Student: The target is the hemerythrin-like domain-containing protein from Asticcacaulis.

Target sequence: MDIYGYIKKDHRRFEDLMEQVEKARTTAKRLDVFRTLKAELIIHAKAEEQSLYAAMDKATRSKAVEKKLDHTTEEHDEIEGFLKQISAASPSSDQWMIHFGELKHACAHHFEEEEGTLFEKAKGYFDAAQARQLAKDMDALKREMMADA

Starting binder sequence: RSFFHRSSRRRRSFLTYFRSQIARLRRALRRRRSRHHHHHHHHGSFSIEELRQAVRSLMRQIRRSQRQAGNGLREEYDRFYQELKELYFALP

Backbone model:
Amino acid sequence: MDIYGYIKKDHRRFEDLMEQVEKARTTAKRLDVFRTLKAELIIHAKAEEQSLYAAMDKATRSKAVEKKLDHTTEEHDEIEGFLKQISAASPSSDQWMIHFGELKHACAHHFEEEEGTLFEKAKGYFDAAQARQLAKDMDALKREMMADA
Amino acid sequence: RSFFHRSSRRRRSFLTYFRSQIARLRRALRRRRSRHHHHHHHHGSFSIEELRQAVRSLMRQIRRSQRQAGNGLREEYDRFYQELKELYFALP
């Protein structure tokens, strides 16, 4: 599996976890699923920055690609901000539901841009073997971060 | 195989999302104005300033989504934006 399939698989899992949060019948279940989603989103974002984004940044001489990488990193910061706001709100409150909606929308926007434009740019720098190695690198980073948690 | 074009389905999902969020903000405002004698929320209750910030945040999200969609759902996005303007100016 290459880095593009690896990241898309994570995005589909996050979409599934967000649906489980919305469908949860109890506050306790909602919090349990949200804790899983939060931990995995943070680990995914950091591992992605240290693998695909770092490799693109090293390979490119294009200011447009550099700006795209800054933008996608800023979207990671935005997502972390929403995760923090949700975590600070009471689970049954209007604030919780509103901030969760903001998280879901920000994720949908970010996943679409990444899977489209960012991946298109990345394919200009990496051949099939390099893309497979990036997936291994990202997987190893995620496993290290999960073990340190 | 019901899903063929993620981009198109995502845009329809955004409209559902904005409608839902506007409804949530309206409910939060109604609950605040009804002045219940019991405090339903301890604390972390949704203040007027927090409501104002949430309305502004949603307005920014609409403009971002509208820019990405181009002209394709302009009337729908403009209607949501106008609803939020009304809500914003209804706050004390």

Tutor: Every structure and binding outcome here is computed, and none is measured.

Student: What does Arg24→Ala, in the binder's first helix, do to the strength of the complex?

Tutor: It is predicted to strengthen it, so this mutant becomes the baseline. Arg24 lies against the target's Met97 and Ile98, while alanine keeps only Ile98, and the binder's Arg64 loses its contact with the target's His109. Lost contacts don't explain a gain, though a small nonpolar group may suit this greasy patch.

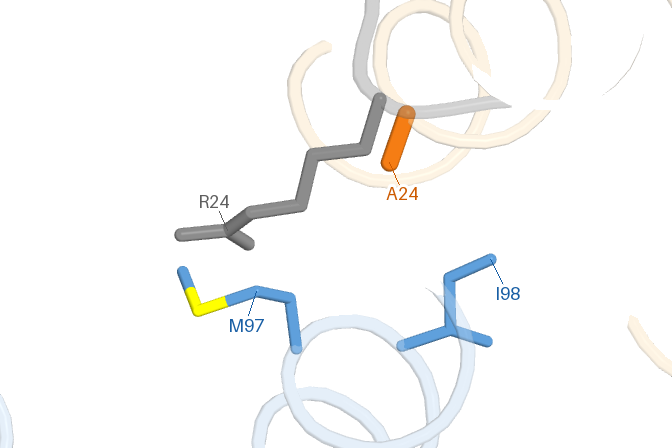
Arg24→Ala beside the target's Met97 and Ile98, with the old side chain gray, the new one orange and target residues blue. In every panel, a dashed line is a polar contact in that particular model; a bond that most other predictions lack is treated as absent in the text.

Student: Is Gln21→Tyr worth synthesizing for tighter binding?

Tutor: No, it is predicted to bind far worse, with no reliable placement on the target. Gln21, in the first helix, hydrogen-bonds to the backbone of the target's Ile98. A bulky ring probably cannot reproduce that bond.

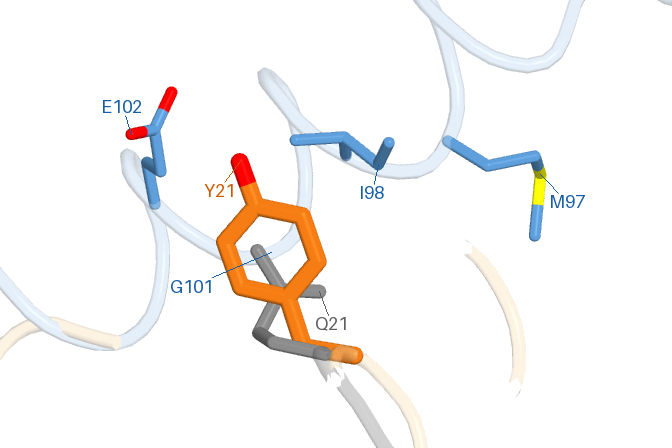
Gln21→Tyr, overlaid on the earlier pose, near the target's Met97, Ile98, Gly101 and Glu102.

Student: Compared with the baseline, does Arg6→Leu + Phe46→His improve binding?

Tutor: No, predicted binding falls sharply, and the pose becomes uncertain. Arg6, in the first helix, has no steady partner in this baseline, whereas Phe46, in the loop, rests on the target's Gln95 and Ile98. Polar histidine may cover that patch poorly, but either mutation could be responsible.

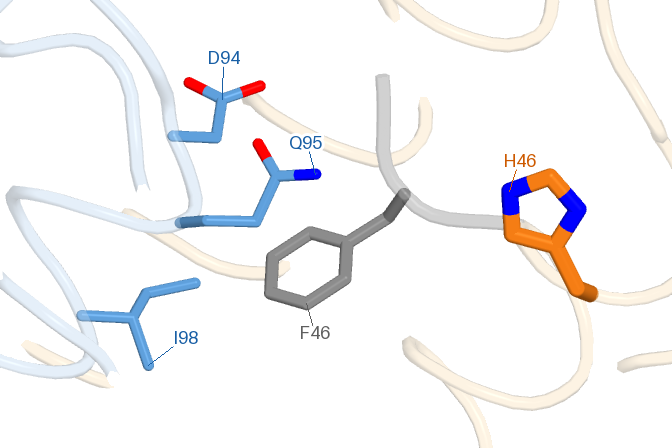
Phe46→His, overlaid on the earlier pose, near the target's Asp94, Gln95 and Ile98.

Student: Does Phe18→Trp disrupt the binder's association with the target?

Tutor: Yes, severely in the prediction, which finds no dependable pose. Phe18 sits in the first helix against the target's His105, where the larger indole may not fit.

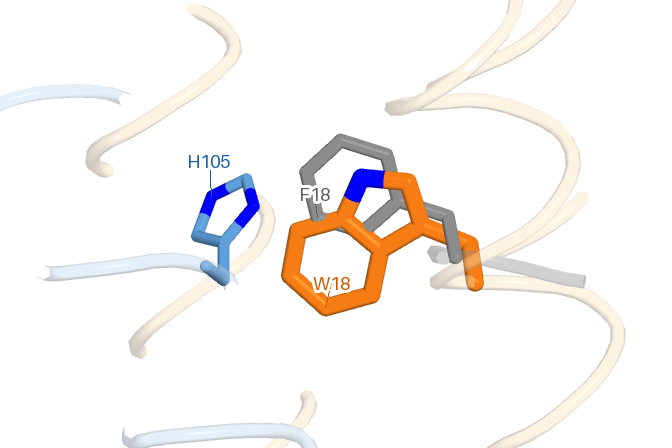
Phe18→Trp beside the target's His105.

Student: Is Ser57→Arg better, worse or the same as the baseline?

Tutor: Better, as modelled, and it is carried forward. Ser57, in the second helix, only grazes the target's Glu102. Arginine forms a salt bridge with that glutamate and reaches the target's Phe82, so its length and charge both seem useful.

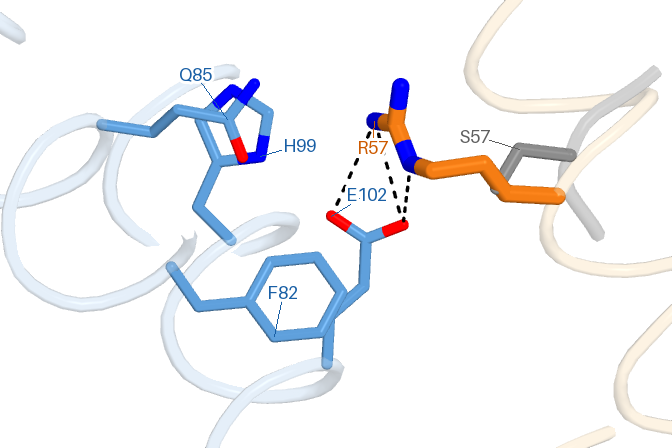
Ser57→Arg among the target's Phe82, Gln85, His99 and Glu102.

Student: How does Arg6→Glu + Gly44→Asn + Phe46→Ser affect the complex?

Tutor: It is predicted to weaken it greatly, leaving no trustworthy pose. In this baseline, Arg6 pairs with the target's Glu15, despite the target's Arg12 nearby. In the loop, Gly44 brushes the target's Gln95, and Phe46 covers its Asp94, Gln95 and Ile98. Reversing the charge and removing the ring could both hurt.

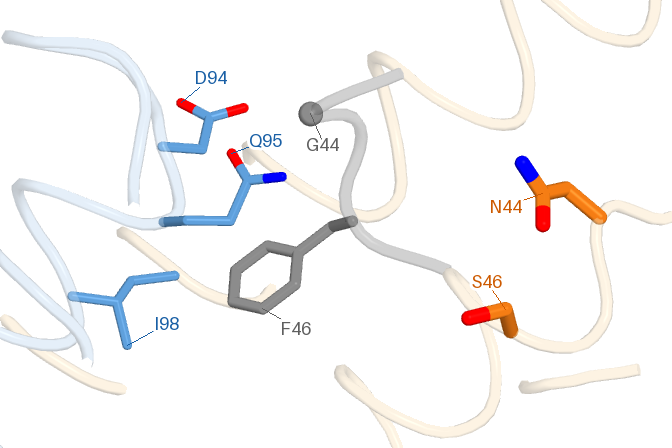
Phe46→Ser and Gly44→Asn, overlaid on the earlier pose, near the target's Asp94, Gln95 and Ile98.

Student: Would Gln21→Asn + Ala24→Leu + Arg64→Glu be worth making?

Tutor: No, binding is expected to be far worse, with no convincing pose. Asparagine may be too short for Gln21's bond to the target's Ile98 backbone, and leucine may crowd that same residue. Arg64, in the second helix, touches the target's His109 and pairs with its Glu78, which glutamate would repel. These effects can't be separated.

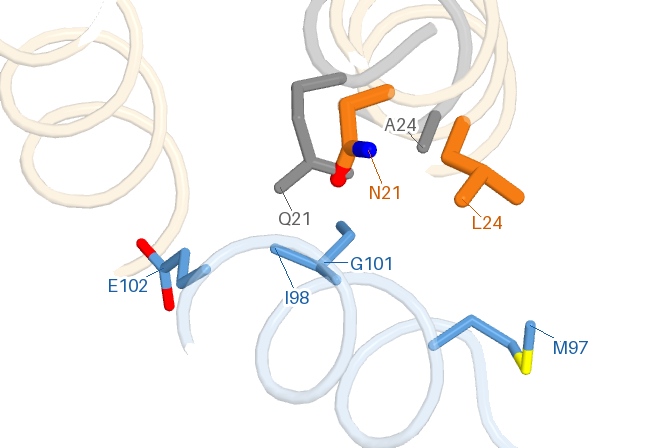
Gln21→Asn and Ala24→Leu near the target's Met97, Ile98, Gly101 and Glu102.

Student: Does Phe14→Tyr improve on the baseline?

Tutor: No, predicted binding is on a par, and the baseline stays. Either ring, projecting from the first helix, meets the target's His105. The hydroxyl gains no partner, and the binder's Arg10 loses a hydrogen bond to the backbone of the target's Ala108.

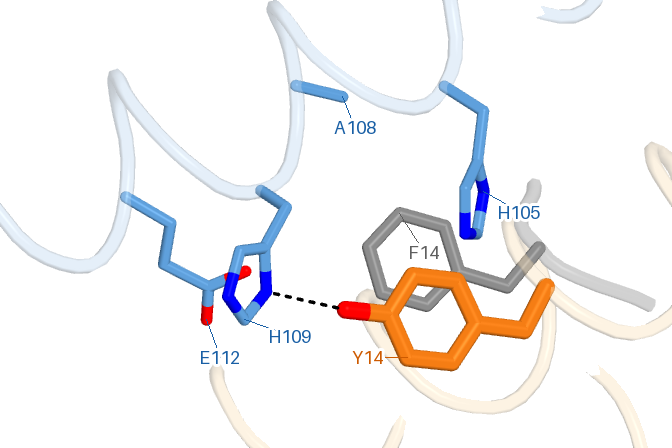
Phe14→Tyr near the target's His105, Ala108, His109 and Glu112.

Student: Does Gln61→His interfere with association?

Tutor: Yes, modelled association is weaker. Both side chains touch the target's His105 from the second helix, so the contacts don't explain the decline.

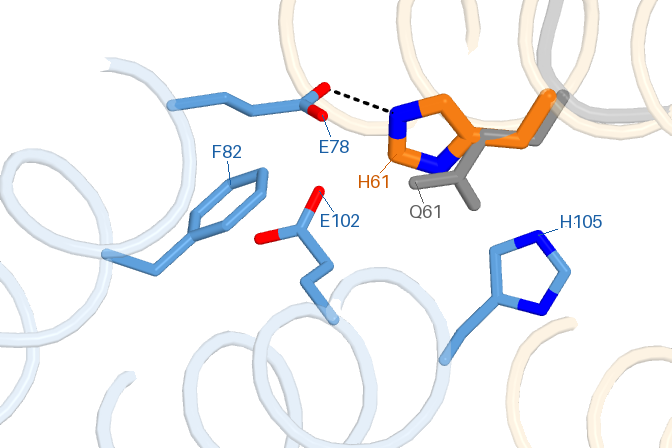
Gln61→His among the target's Glu78, Phe82, Glu102 and His105.

Student: Where does Tyr17→Phe + Gln61→Arg stand against the baseline?

Tutor: It is predicted to be worse. In the first helix, Phe17 keeps tyrosine's contacts with the target's Gly101 and His105 but loses Glu102. Arg61 adds a salt bridge to the target's Glu78, a contact with Phe82 and a hydrogen bond to His105, while the binder's Gln68 loses its bond to the target's Glu113. The new contacts apparently don't offset the costs.

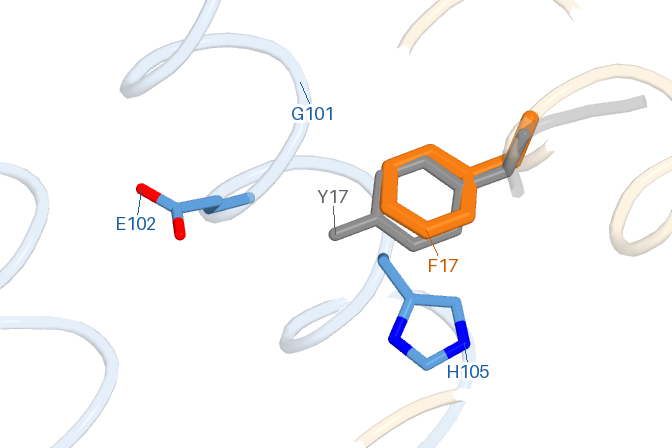
Tyr17→Phe beside the target's Gly101, Glu102 and His105.

Student: What does Arg6→Asp + Phe46→His do to binding strength?

Tutor: It greatly weakens predicted binding, and no credible pose emerges. Aspartate cannot keep Arg6's salt bridge to the target's Glu15, and histidine again replaces the ring over the target's Ile98. With both positions changing together once more, neither can be singled out.

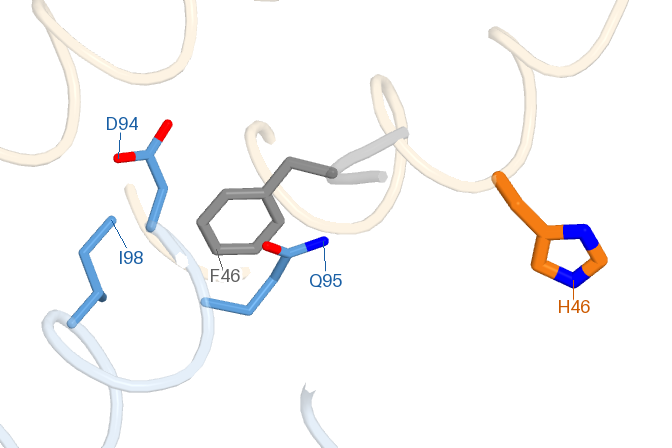
Phe46→His, overlaid on the earlier pose, beside the target's Asp94, Gln95 and Ile98.

Student: Is Gly44→Asp + Gln68→Glu worth synthesizing?

Tutor: Yes, the predictions favor it, and it becomes the baseline. Asp44 loses glycine's faint touch on the target's Gln95. In the second helix, Gln68 hydrogen-bonds to the target's His109 and Glu113. Glutamate keeps the His109 bond and nestles against that ring, though it sits near Glu113's like charge. An acid may suit the histidine, but the gain belongs to the pair.

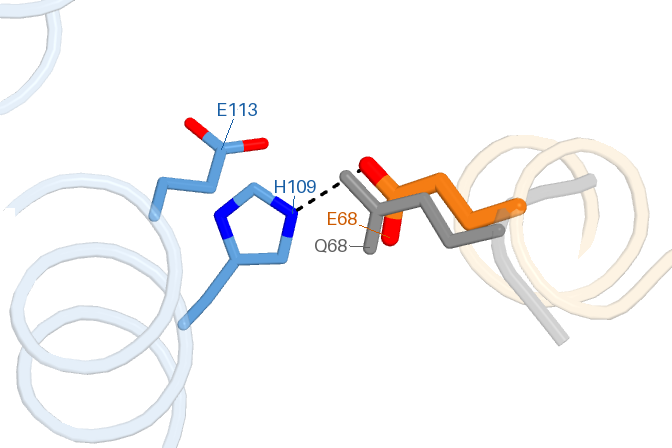
Gln68→Glu beside the target's His109 and Glu113.

Student: Does Phe14→Tyr + Gln61→Met bind better than this baseline?

Tutor: No, computed binding declines. Tyr14 keeps the target's His105 and trades its His109 for a hydrogen bond to Glu112. Met61 extends from His105 to the target's Phe82 and Glu102, while the binder's Tyr17 loses contact with Glu102. The contacts offer no clear cause.

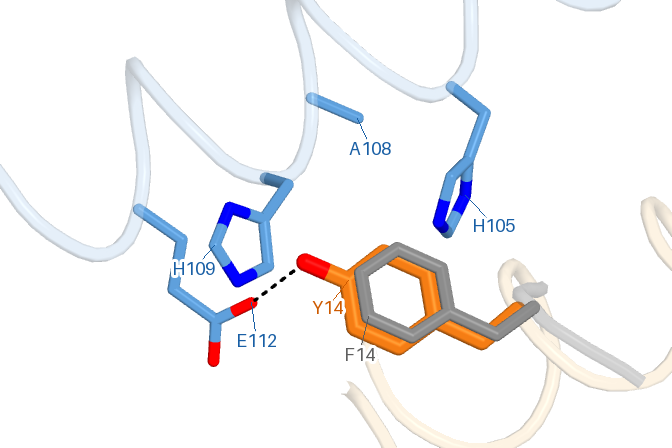
Phe14→Tyr beside the target's His105, Ala108, His109 and Glu112.

Student: Does Ser13→Tyr disrupt association?

Tutor: Yes, it is predicted to weaken. Ser13, in the first helix, has no steady contact, and tyrosine reaches the target's Lys104 and Ala108. However, the binder's Tyr17 loses the target's Glu102, and its Phe18 loses the target's His105, suggesting that the added bulk unsettles the helix's fit.

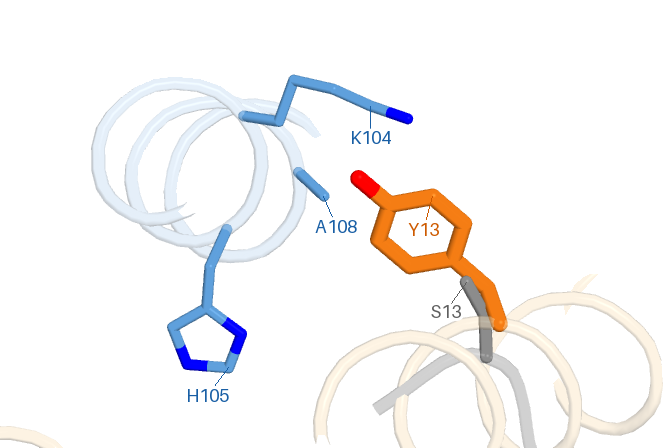
Ser13→Tyr near the target's Lys104, His105 and Ala108.

Student: Is Phe14→Tyr + Tyr17→Thr + Gln61→Met better, worse or the same?

Tutor: Better, by prediction, making it the new baseline. The pose shifts. Thr17 gives up tyrosine's contacts with the target's Gly101 and Glu102, keeps His105, and hydrogen-bonds to Glu22 and Lys104. Tyr14 moves onto the target's Lys104 and Ala108, and Met61 spans its Phe82, Glu102 and His105. The binder's Ser13 and Gln21 gain hydrogen bonds to the target's Lys104 and His105, respectively, while contacts around the target's Asp94 rearrange.

Without Thr17, the other two mutations fare worse, so threonine makes the difference in this combination, perhaps by letting the helix settle differently.

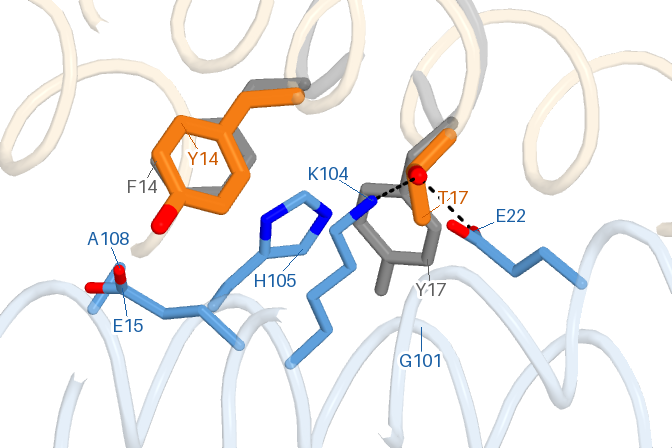
Tyr17→Thr and Phe14→Tyr, with the old binder overlaid on the new pose, near the target's Glu22, Lys104, His105 and Ala108.

Student: What does Gln21→Met + Glu50→Gln do to the complex?

Tutor: It is predicted to weaken it greatly. Met21 touches the target's Gly101 and Glu102 but loses glutamine's hydrogen bonds to His105 and the Ile98 backbone. The binder's Thr17 also loses the target's Glu22 and His105. Position 50, in the second helix, goes from no steady contact to skimming the target's Gln95. Losing Gln21's amide is the likelier cause, though it isn't isolated.

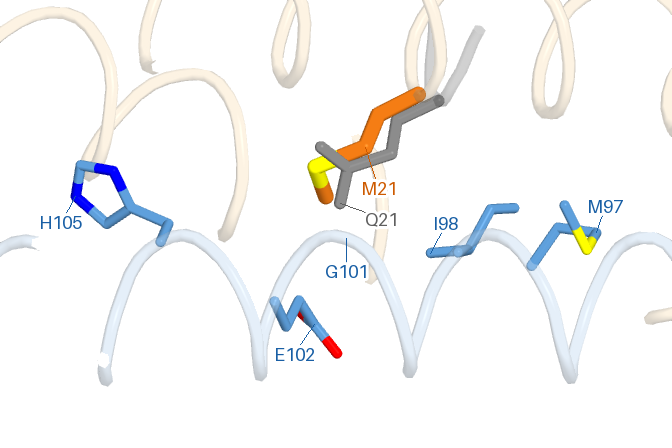
Gln21→Met among the target's Met97, Ile98, Gly101, Glu102 and His105.

Student: Which design comes out best overall?

Tutor: The one carrying Phe14→Tyr + Tyr17→Thr + Arg24→Ala + Gly44→Asp + Ser57→Arg + Gln61→Met + Gln68→Glu. It is predicted to bind far better than the start, with a confidently modelled interface.

Final sequence: RSFFHRSSRRRRSYLTTFRSQIAALRRALRRRRSRHHHHHHHHDSFSIEELRQAVRRLMRMIRRSQREAGNGLREEYDRFYQELKELYFALP

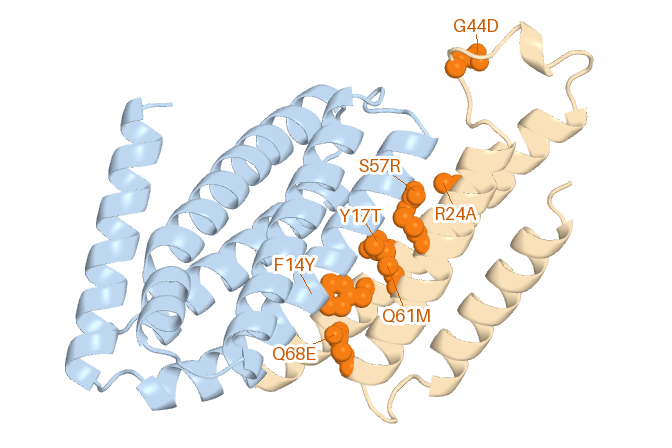
The final complex, with the target pale blue, the binder pale orange and the side chains that differ from the start as orange spheres.

Student: What does this target want from a binder?

Tutor: The predictions favor a close fit along the target helix running from Asp94 to His109. Around the target's Ile98, they favor the binder's small Ala24, nonpolar Leu25 and Phe46, and Gln21, whose amide reaches the backbone. Around the target's Lys104 and His105, they favor Phe18 and small hydroxyl side chains at binder positions 13 and 17, with Tyr14 and Met61 succeeding in Thr17's company.

Complementary charges surround this core. The binder's Arg57 pairs with the target's Glu102, Arg10 with its Glu15, and Arg27 and Arg31 with its Asp94. The binder's Glu68, introduced alongside Asp44, bonds to the target's His109.

The predictions disfavor larger rings at binder positions 13 and 18, histidine at 61, and every tested mutant that replaces Gln21 or changes Arg6 and Phe46 together. Extra contacts help little if the surrounding fit suffers.